# Tuning a minibinder against an Acidiphilium DUF1871 protein

The starting design is a 90-residue helical minibinder set against a DUF1871 family protein from Acidiphilium.

Target sequence: MTTDNEAISRLRKTVSDILWNDWDPIGISSFSNARDEYDAYVIPICRLLAARPDQAAIYDELVHLAQDIIGLDTVDADSTSKAARKLYLLTV

Starting design: GGPISERALRKLAEVHAEYLPDEPELFEAIARYLQRSRSNPRVQEAARLIEAAESPLDVARALRVGPPLALHRRQRQAVFARFGGEDPNQ

Predicted structure:
């Protein structure tokens, strides 16, 4: 039987996995020693998901993180759309 | 923002090779990131400071100016660990 702490931890792990495996805007997911790169975004994303956003709002947040926080000039729409959809499906 | 200068990239590469010699592919990822982020003013300022750097400590300090990447934290920590735990001039 899952406790509230276990459910929160599982959600954070799932979000972390999506950011690493599907989003990866820097392109570093082949380097396992950099696995922590996107950890700073996990809790903020979980908070966004708790607000029951539509998929476009999740997409826009990922674009904001990539361009405004990470600093990338451009964003890969395909990987960002894939990650946004997977994150959205966690809320349904 | 113009291209990240070859001088800045060379100084960063030298610090990486000295302090993180087992991770050459990580430096290649960092170099690609910098060129893909050159419109960002924090990236440009960090690169300017790296170009002007006179020591590995200057490079590590410059990386604090840029976007808060875990990759940059790893580079800084490798440099600071040598100064914090041992005589850096040995």
């Amino acid at each position: 039987m899952t406790t509230d702490n276990e459910a929160i931890s599982r959600l954070r792990k799932t979000v972390s996995d999506i950011l690493w495996n599907d989003w990866d805007p820097i392109g570093i997911s082949s380097f396992s020693n950099a696995r922590d790169e996107y950890d700073a975004y996990v809790i903020p994303i979980c908070r966004l998901l708790a607000a029951r956003p539509d998929q476009a709002a999740i997409y826009d947040e990922l674009v904001h993180l990539a361009q405004d926080i990470i600093g990338l000039d451009t964003v890969d729409a395909d990987s960002t759309s894939k990650a946004a959809r997977k994150l959205y499906l966690l809320t349904v | 923002g113009g291209p990240i200068s070859e001088r800045a990239l060379r100084k960063l590469a030298e610090v990486h090779a000295e302090y993180l010699p087992d991770e050459p592919e990580l430096f290649e990822a960092i170099a690609r990131y910098l060129q893909r982020s050159r419109s960002n003013p924090r990236v440009q300022e960090a690169a300017r400071l790296i170009e002007a750097a006179e020591s590995p400590l200057d490079v590590a300090r410059a990386l604090r100016v840029g976007p808060p990447l875990a990759l940059h934290r790893r580079q800084r920590q490798a440099v600071f660990a040598r100064f914090g735990g041992e005589d850096p001039n040995q």

Every structure and binding outcome described here is computed rather than measured.

Two parts of the binder meet a site made mostly of loops. On binder helix 2, E25 and A29 rest against target F31, Y33 lies against target I70 and L72, and R36 hydrogen-bonds to the target backbone. The following loop holds target D73. At the start of binder helix 5, the backbone of A70 and L71 bonds to target E37, while R73 and R74 form salt bridges with target D36.

Each design is built on the best one so far, called the parent, and its swaps carry forward only if it ranks higher.

## 1. Y33F+R36A+N40Q

Predicted affinity falls steeply with Y33F+R36A+N40Q. In the parent, binder Y33 bonds to the backbone of target I70, binder R36 to that of target P25 and I26, and binder N40 touches target G71. The variant cannot be placed reliably, so its contacts are unknown. Removing two hydrogen-bonding side chains is a plausible cause.

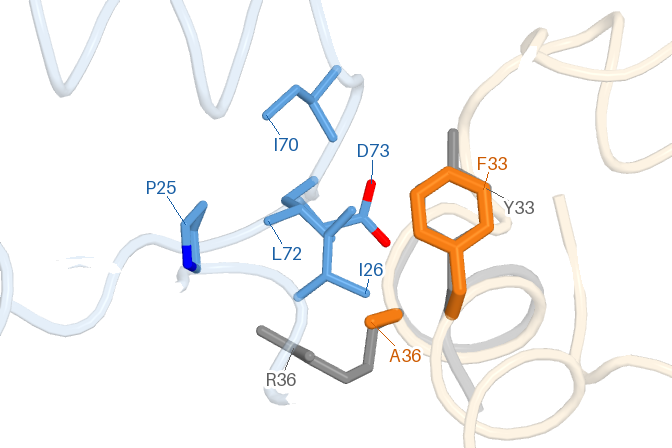
Y33F and R36A near target P25, I26, I70, L72 and D73, with old side chains gray, new ones orange and target residues blue. Dashes in these pictures mark polar contacts in a single prediction; the text counts only contacts that most of the models share.

## 2. Y33F

Y33F alone comes out far behind in the prediction. The ring still lies against target I70 and L72 and adds I26, but without its hydroxyl it cannot bond to the I70 backbone. Binder R38 also loses its bond to target D73, and binder L69 shifts. The hydroxyl seems to position this region in a way that hydrophobic contact cannot.

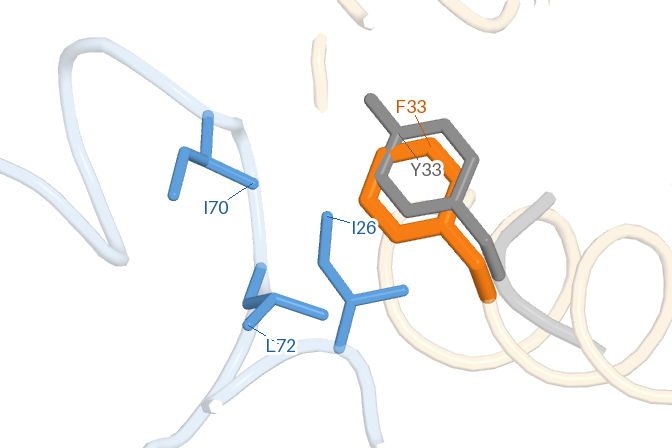
Y33F beside target I26, I70 and L72.

## 3. E23K+E25K+R73K

The design with E23K+E25K+R73K ranks far lower. Binder K25 still leans on target F31, but position 23 loses its hydrogen bond to target N33, and position 73 its salt bridge to target D36. Either loss could matter, as could the added positive charge.

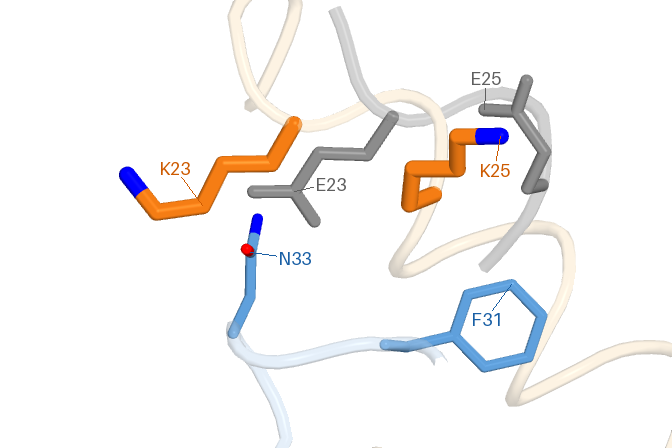
E25K and E23K near target F31 and N33.

## 4. E25A+L69E+R73E

With E25A+L69E+R73E, predicted affinity falls sharply. Binder A25 keeps contact with target F31, but E69 gives up the leucine's packing against target I26 and I70, and binder E73 cannot pair with target D36. Two new carboxylates near the target's acidic D36 and E37 probably cause repulsion.

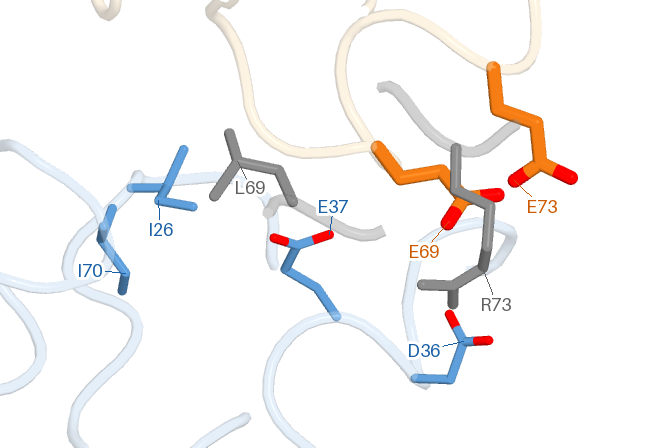
L69E and R73E with target I26, D36, E37 and I70.

## 5. E25D+L26I+L71F

E25D+L26I+L71F comes out behind in the prediction. Binder D25 stays on target F31, and binder I26 only grazes target N33. Binder F71 keeps the leucine's contacts and reaches target I26, yet binder E23, R36 and P67 each lose a contact. The larger ring may disturb the fit, though its effect is not isolated.

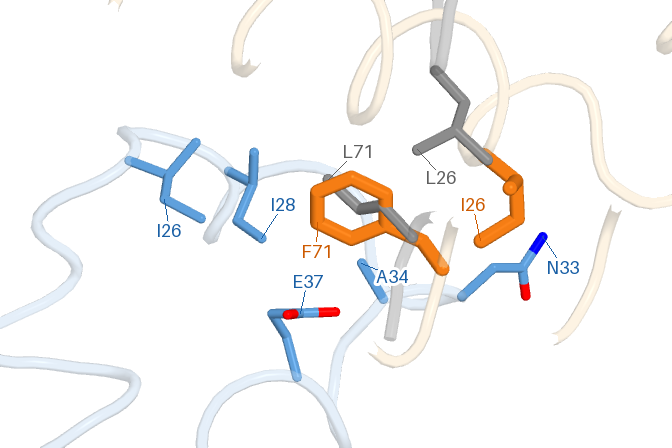
L71F and L26I with target I26, I28, N33, A34 and E37.

## 6. R7E+L26N+A52E

Combining R7E+L26N+A52E ranks lower than the parent. Binder N26 settles against target F31, which the leucine only brushes, while binder L69 trades target I70 for E37. Binder positions 7 and 52 make no lasting contact before or after. Their added negative charge might be unwelcome to an acidic site, but the contacts leave the cause open.

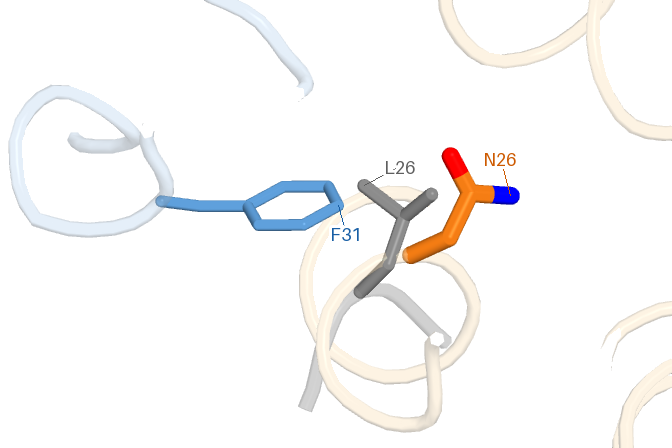
L26N next to target F31.

## 7. R74N

Predicted affinity falls with R74N. The binder's arginine both pairs with target D36 and bonds to the backbone of target N33, whereas asparagine hardly reaches N33. No other contact changes, which suggests that this spot needs arginine's length and positive charge.

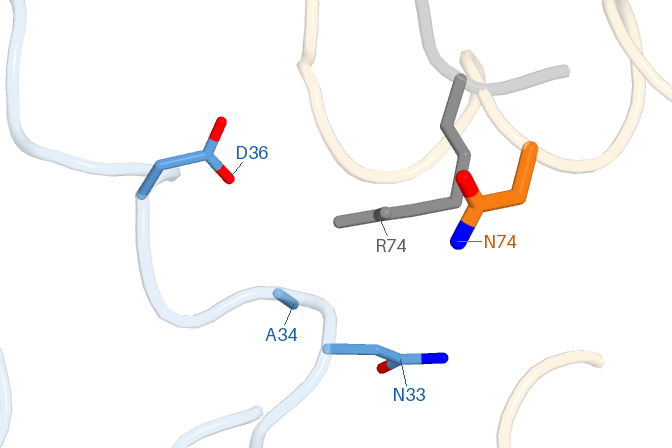
R74N facing target N33, A34 and D36.

## 8. Y33N+S37D+L71M

Y33N+S37D+L71M ranks far lower, with no dependable binding arrangement. The binder loses the ring and hydroxyl that engage target I70, gains an acid near target D73, and alters the side chain lying against target I28 and E37. Design 2 makes the missing tyrosine a likely contributor.

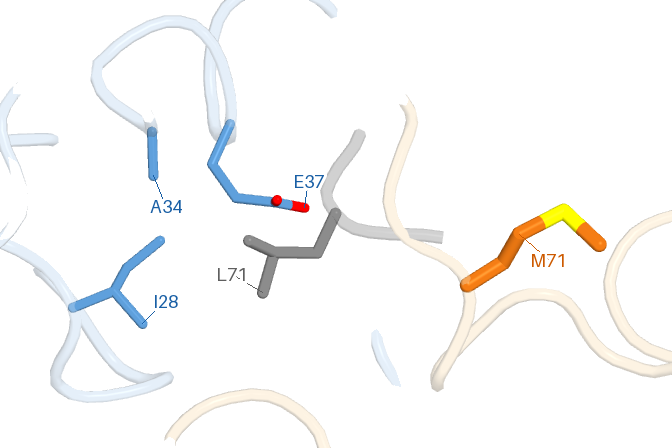
L71M, with the variant laid onto the parent's pose, near target I28, A34 and E37.

## 9. L26N

On its own, L26N comes out ahead in the prediction and becomes the parent. Binder residue 26 stays marginal, brushing target N33 instead of F31. Nearby, binder E28 gains target F31, binder A29 gains target I28, and binder R32 bonds to the backbone of target G27, although binder E23, R36 and L69 each lose a contact.

Helix 2 may sit better along the target loop. The result also points to R7E, A52E or both as the burden in design 6.

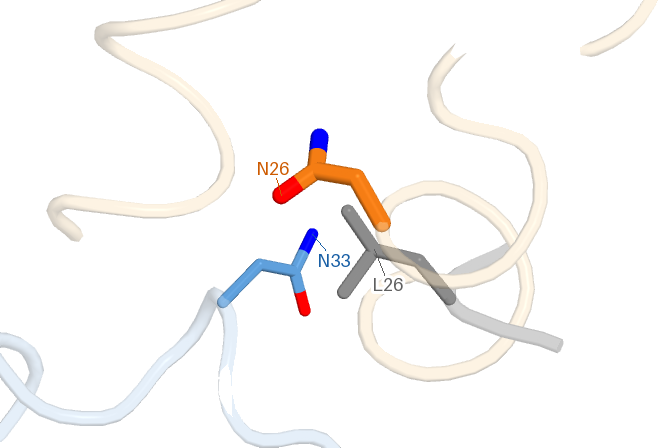
L26N beside target N33.

## 10. G66A+F83N+D87E

Predicted affinity rises with G66A+F83N+D87E, and all three swaps carry forward. None of these binder positions holds the target before or after, so contacts do not explain the gain. Alanine might stiffen the loop leading into helix 5, but that is conjecture.

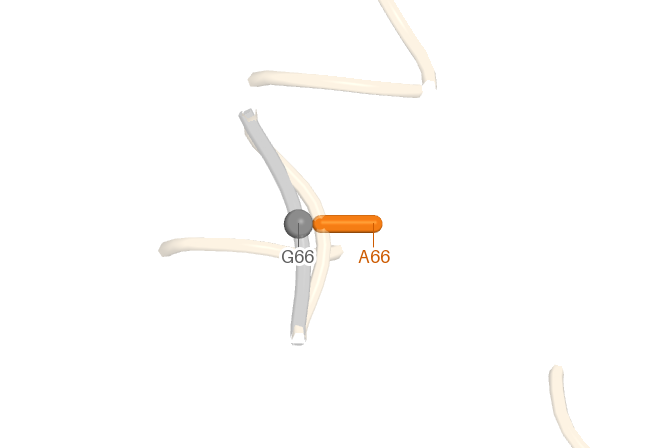
G66A, with no target residue close enough to draw.

## 11. A8V+Q35N+V59I

The A8V+Q35N+V59I design ranks lower. Binder residue 35 skims target D73 as either amide, and binder positions 8 and 59 remain off the interface. The extra bulk may affect the binder's own fold, since the contacts offer no explanation.

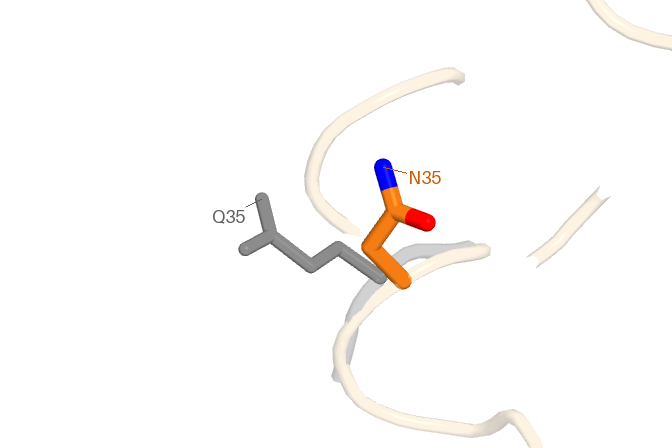
Q35N, with no target residue within drawing range.

## 12. Q77E

Q77E leaves predicted affinity about level and is not kept. Neither side chain engages the target. Binder R32 gains packing against target G27, and binder R36 a bond to the backbone of target P25, so added contacts do not necessarily lift a design.

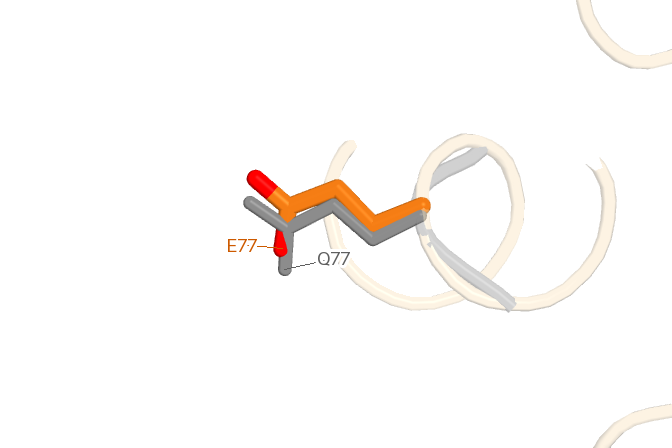
Q77E, with no target residue near enough to show.

## 13. R36N

R36N comes out behind in the prediction. The backbone bond to target D73 survives, but the shorter side chain neither touches target I26 nor bonds to its backbone. Binder E28, A29 and R32 also lose packing against target F31 or I28, while binder S37 and L69 gain contacts. A long side chain here appears to help hold helix 2 against the target loop.

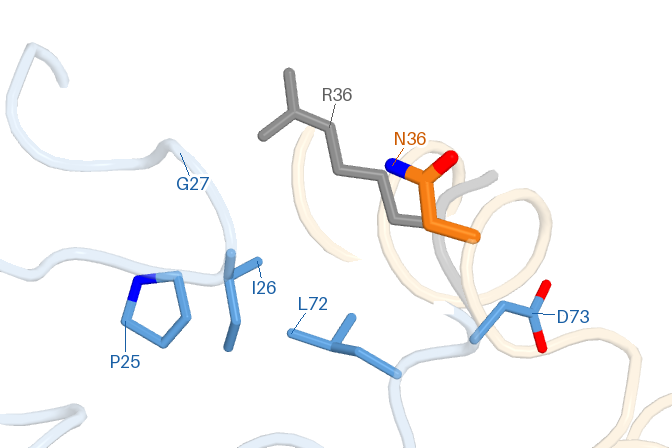
R36N among target P25, I26, G27, L72 and D73.

## 14. Q35N+V59I+P88L

Q35N+V59I+P88L ranks about even with the parent, which stays. Binder N35 still only skims target D73, and the other two positions make no lasting contact. Comparison with design 11 suggests that A8V is the costly swap there, unless P88L offsets a loss here.

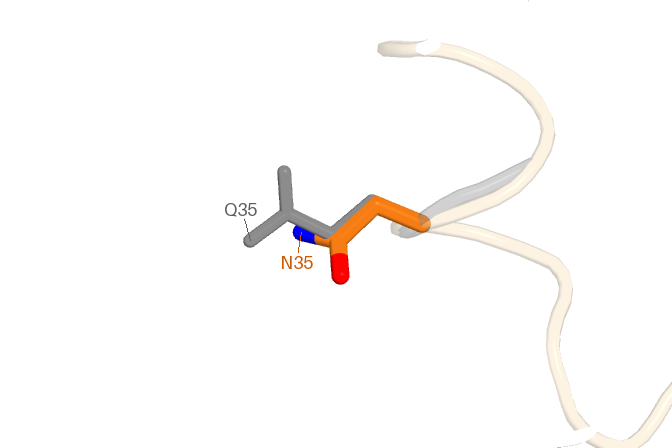
Q35N, with no target residue close enough to appear.

## 15. F27M+Q44R+Q75L

With F27M+Q44R+Q75L, the design ranks higher and takes over as parent. None of these binder residues contacts the target steadily in either form, and binder S39 even loses a hydrogen bond to target D73. The interface does not account for the gain, and no single swap can be credited.

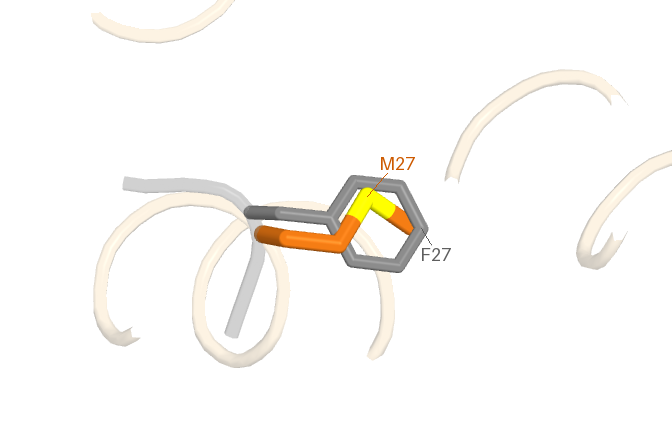
F27M, with no target residue in drawing range.

## 16. L69Y

Predicted affinity falls a long way with L69Y. The binder's leucine rests against target E37, while tyrosine scarcely meets it. Binder L71 loses its packing there too, although binder S39 regains its bond to target D73. The ring is probably too bulky for the turn into helix 5.

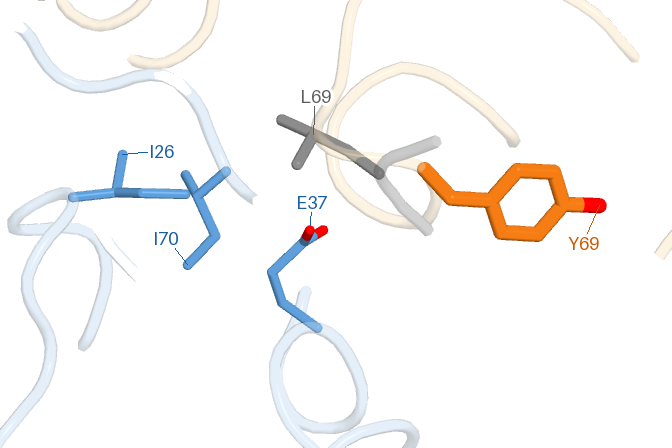
L69Y near target I26, E37 and I70.

## 17. E23Y+E25P+R73F

E23Y+E25P+R73F ranks lower. Binder positions 23 and 73 are already marginal in this parent, and the aromatic rings gain nothing. Proline at binder position 25 loses most of the contact with target F31. It also lacks a backbone NH and may reshape the beginning of helix 2, though the swaps cannot be separated.

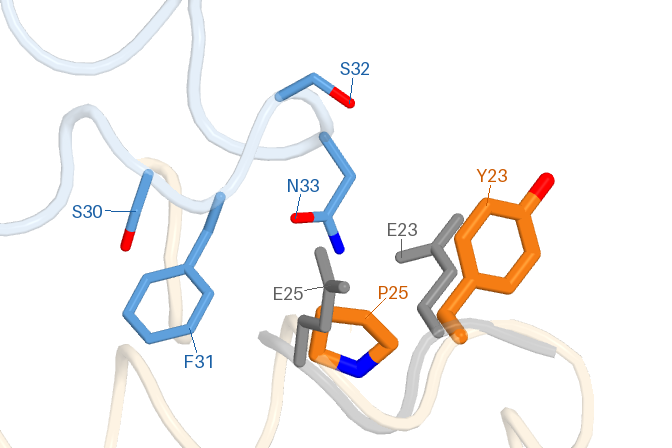
E25P and E23Y along target S30, F31, S32 and N33.

## 18. E25D+N26R+R36M

The prediction is essentially unchanged by E25D+N26R+R36M, so the parent stands. Binder M36 loses arginine's bonds to the backbone of target P25 and I26 but lies against target I26 and L72. Binder R26 adds a bond to the backbone of target N33, binder D25 stays on target F31, and binder R74 loses its salt bridge. Gains and losses may cancel, with methionine supplying reach that asparagine lacks in design 13.

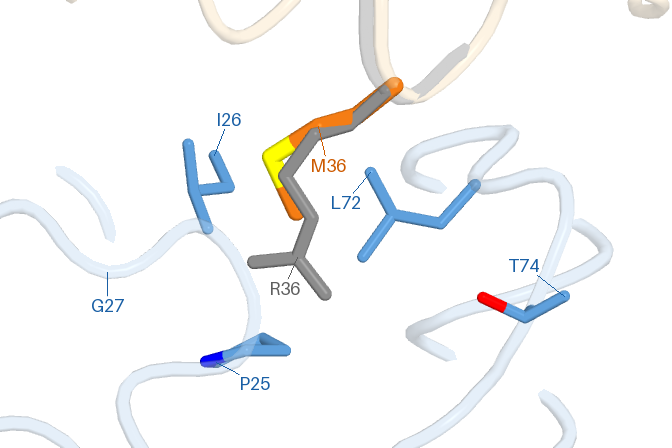
R36M with target P25, I26, G27, L72 and T74.

## 19. E25M+Y33A+A70V

E25M+Y33A+A70V comes out far behind in the prediction. Binder M25 and V70 preserve the contacts with target F31 and E37, respectively. Binder A33, however, loses the packing against target I70 and L72 and the bond to the I70 backbone, and only grazes target I26. That loss is the likeliest cause.

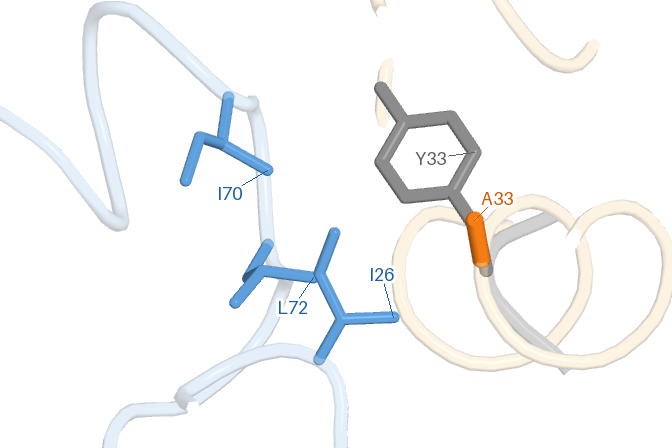
Y33A opposite target I26, I70 and L72.

## The final design and what the target wants

Design 15 is the best overall and ranks far higher than the start. It carries L26N+F27M+Q44R+G66A+Q75L+F83N+D87E, and its interface is predicted with confidence.

Final sequence: GGPISERALRKLAEVHAEYLPDEPENMEAIARYLQRSRSNPRVREAARLIEAAESPLDVARALRVAPPLALHRRLRQAVFARNGGEEPNQ

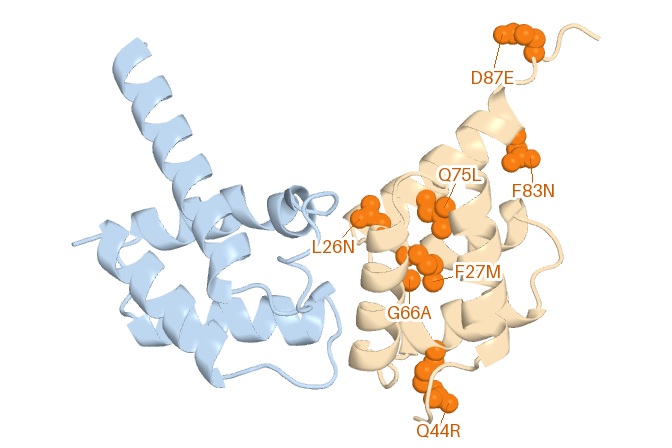
The final complex, with the target pale blue, the binder pale orange and side chains that differ from the start as orange spheres.

The predictions favor tyrosine at binder position 33, with its ring against target I26, I70 and L72 and its hydroxyl on the I70 backbone. They favor a long side chain at binder position 36, where arginine reaches the backbone of target P25 and I26 and methionine is tolerated in one combination. Binder E25, E28, A29 and R32 complete this face by covering target F31.

At the target's acidic D36 and E37, the predictions favor arginine at binder position 74, leucine at 69, and the backbone of 70 and 71 placed to bond with E37. The gains come from outside these anchors: asparagine in place of leucine at binder position 26, and grouped swaps that make no steady target contact.

The predictions argue against replacing binder Y33, shortening R36 or R74 to asparagine, or putting tyrosine at 69. Less certainly, since the swaps come together, they also disfavor acids at binder positions 69 and 73, close to the target's own carboxylates.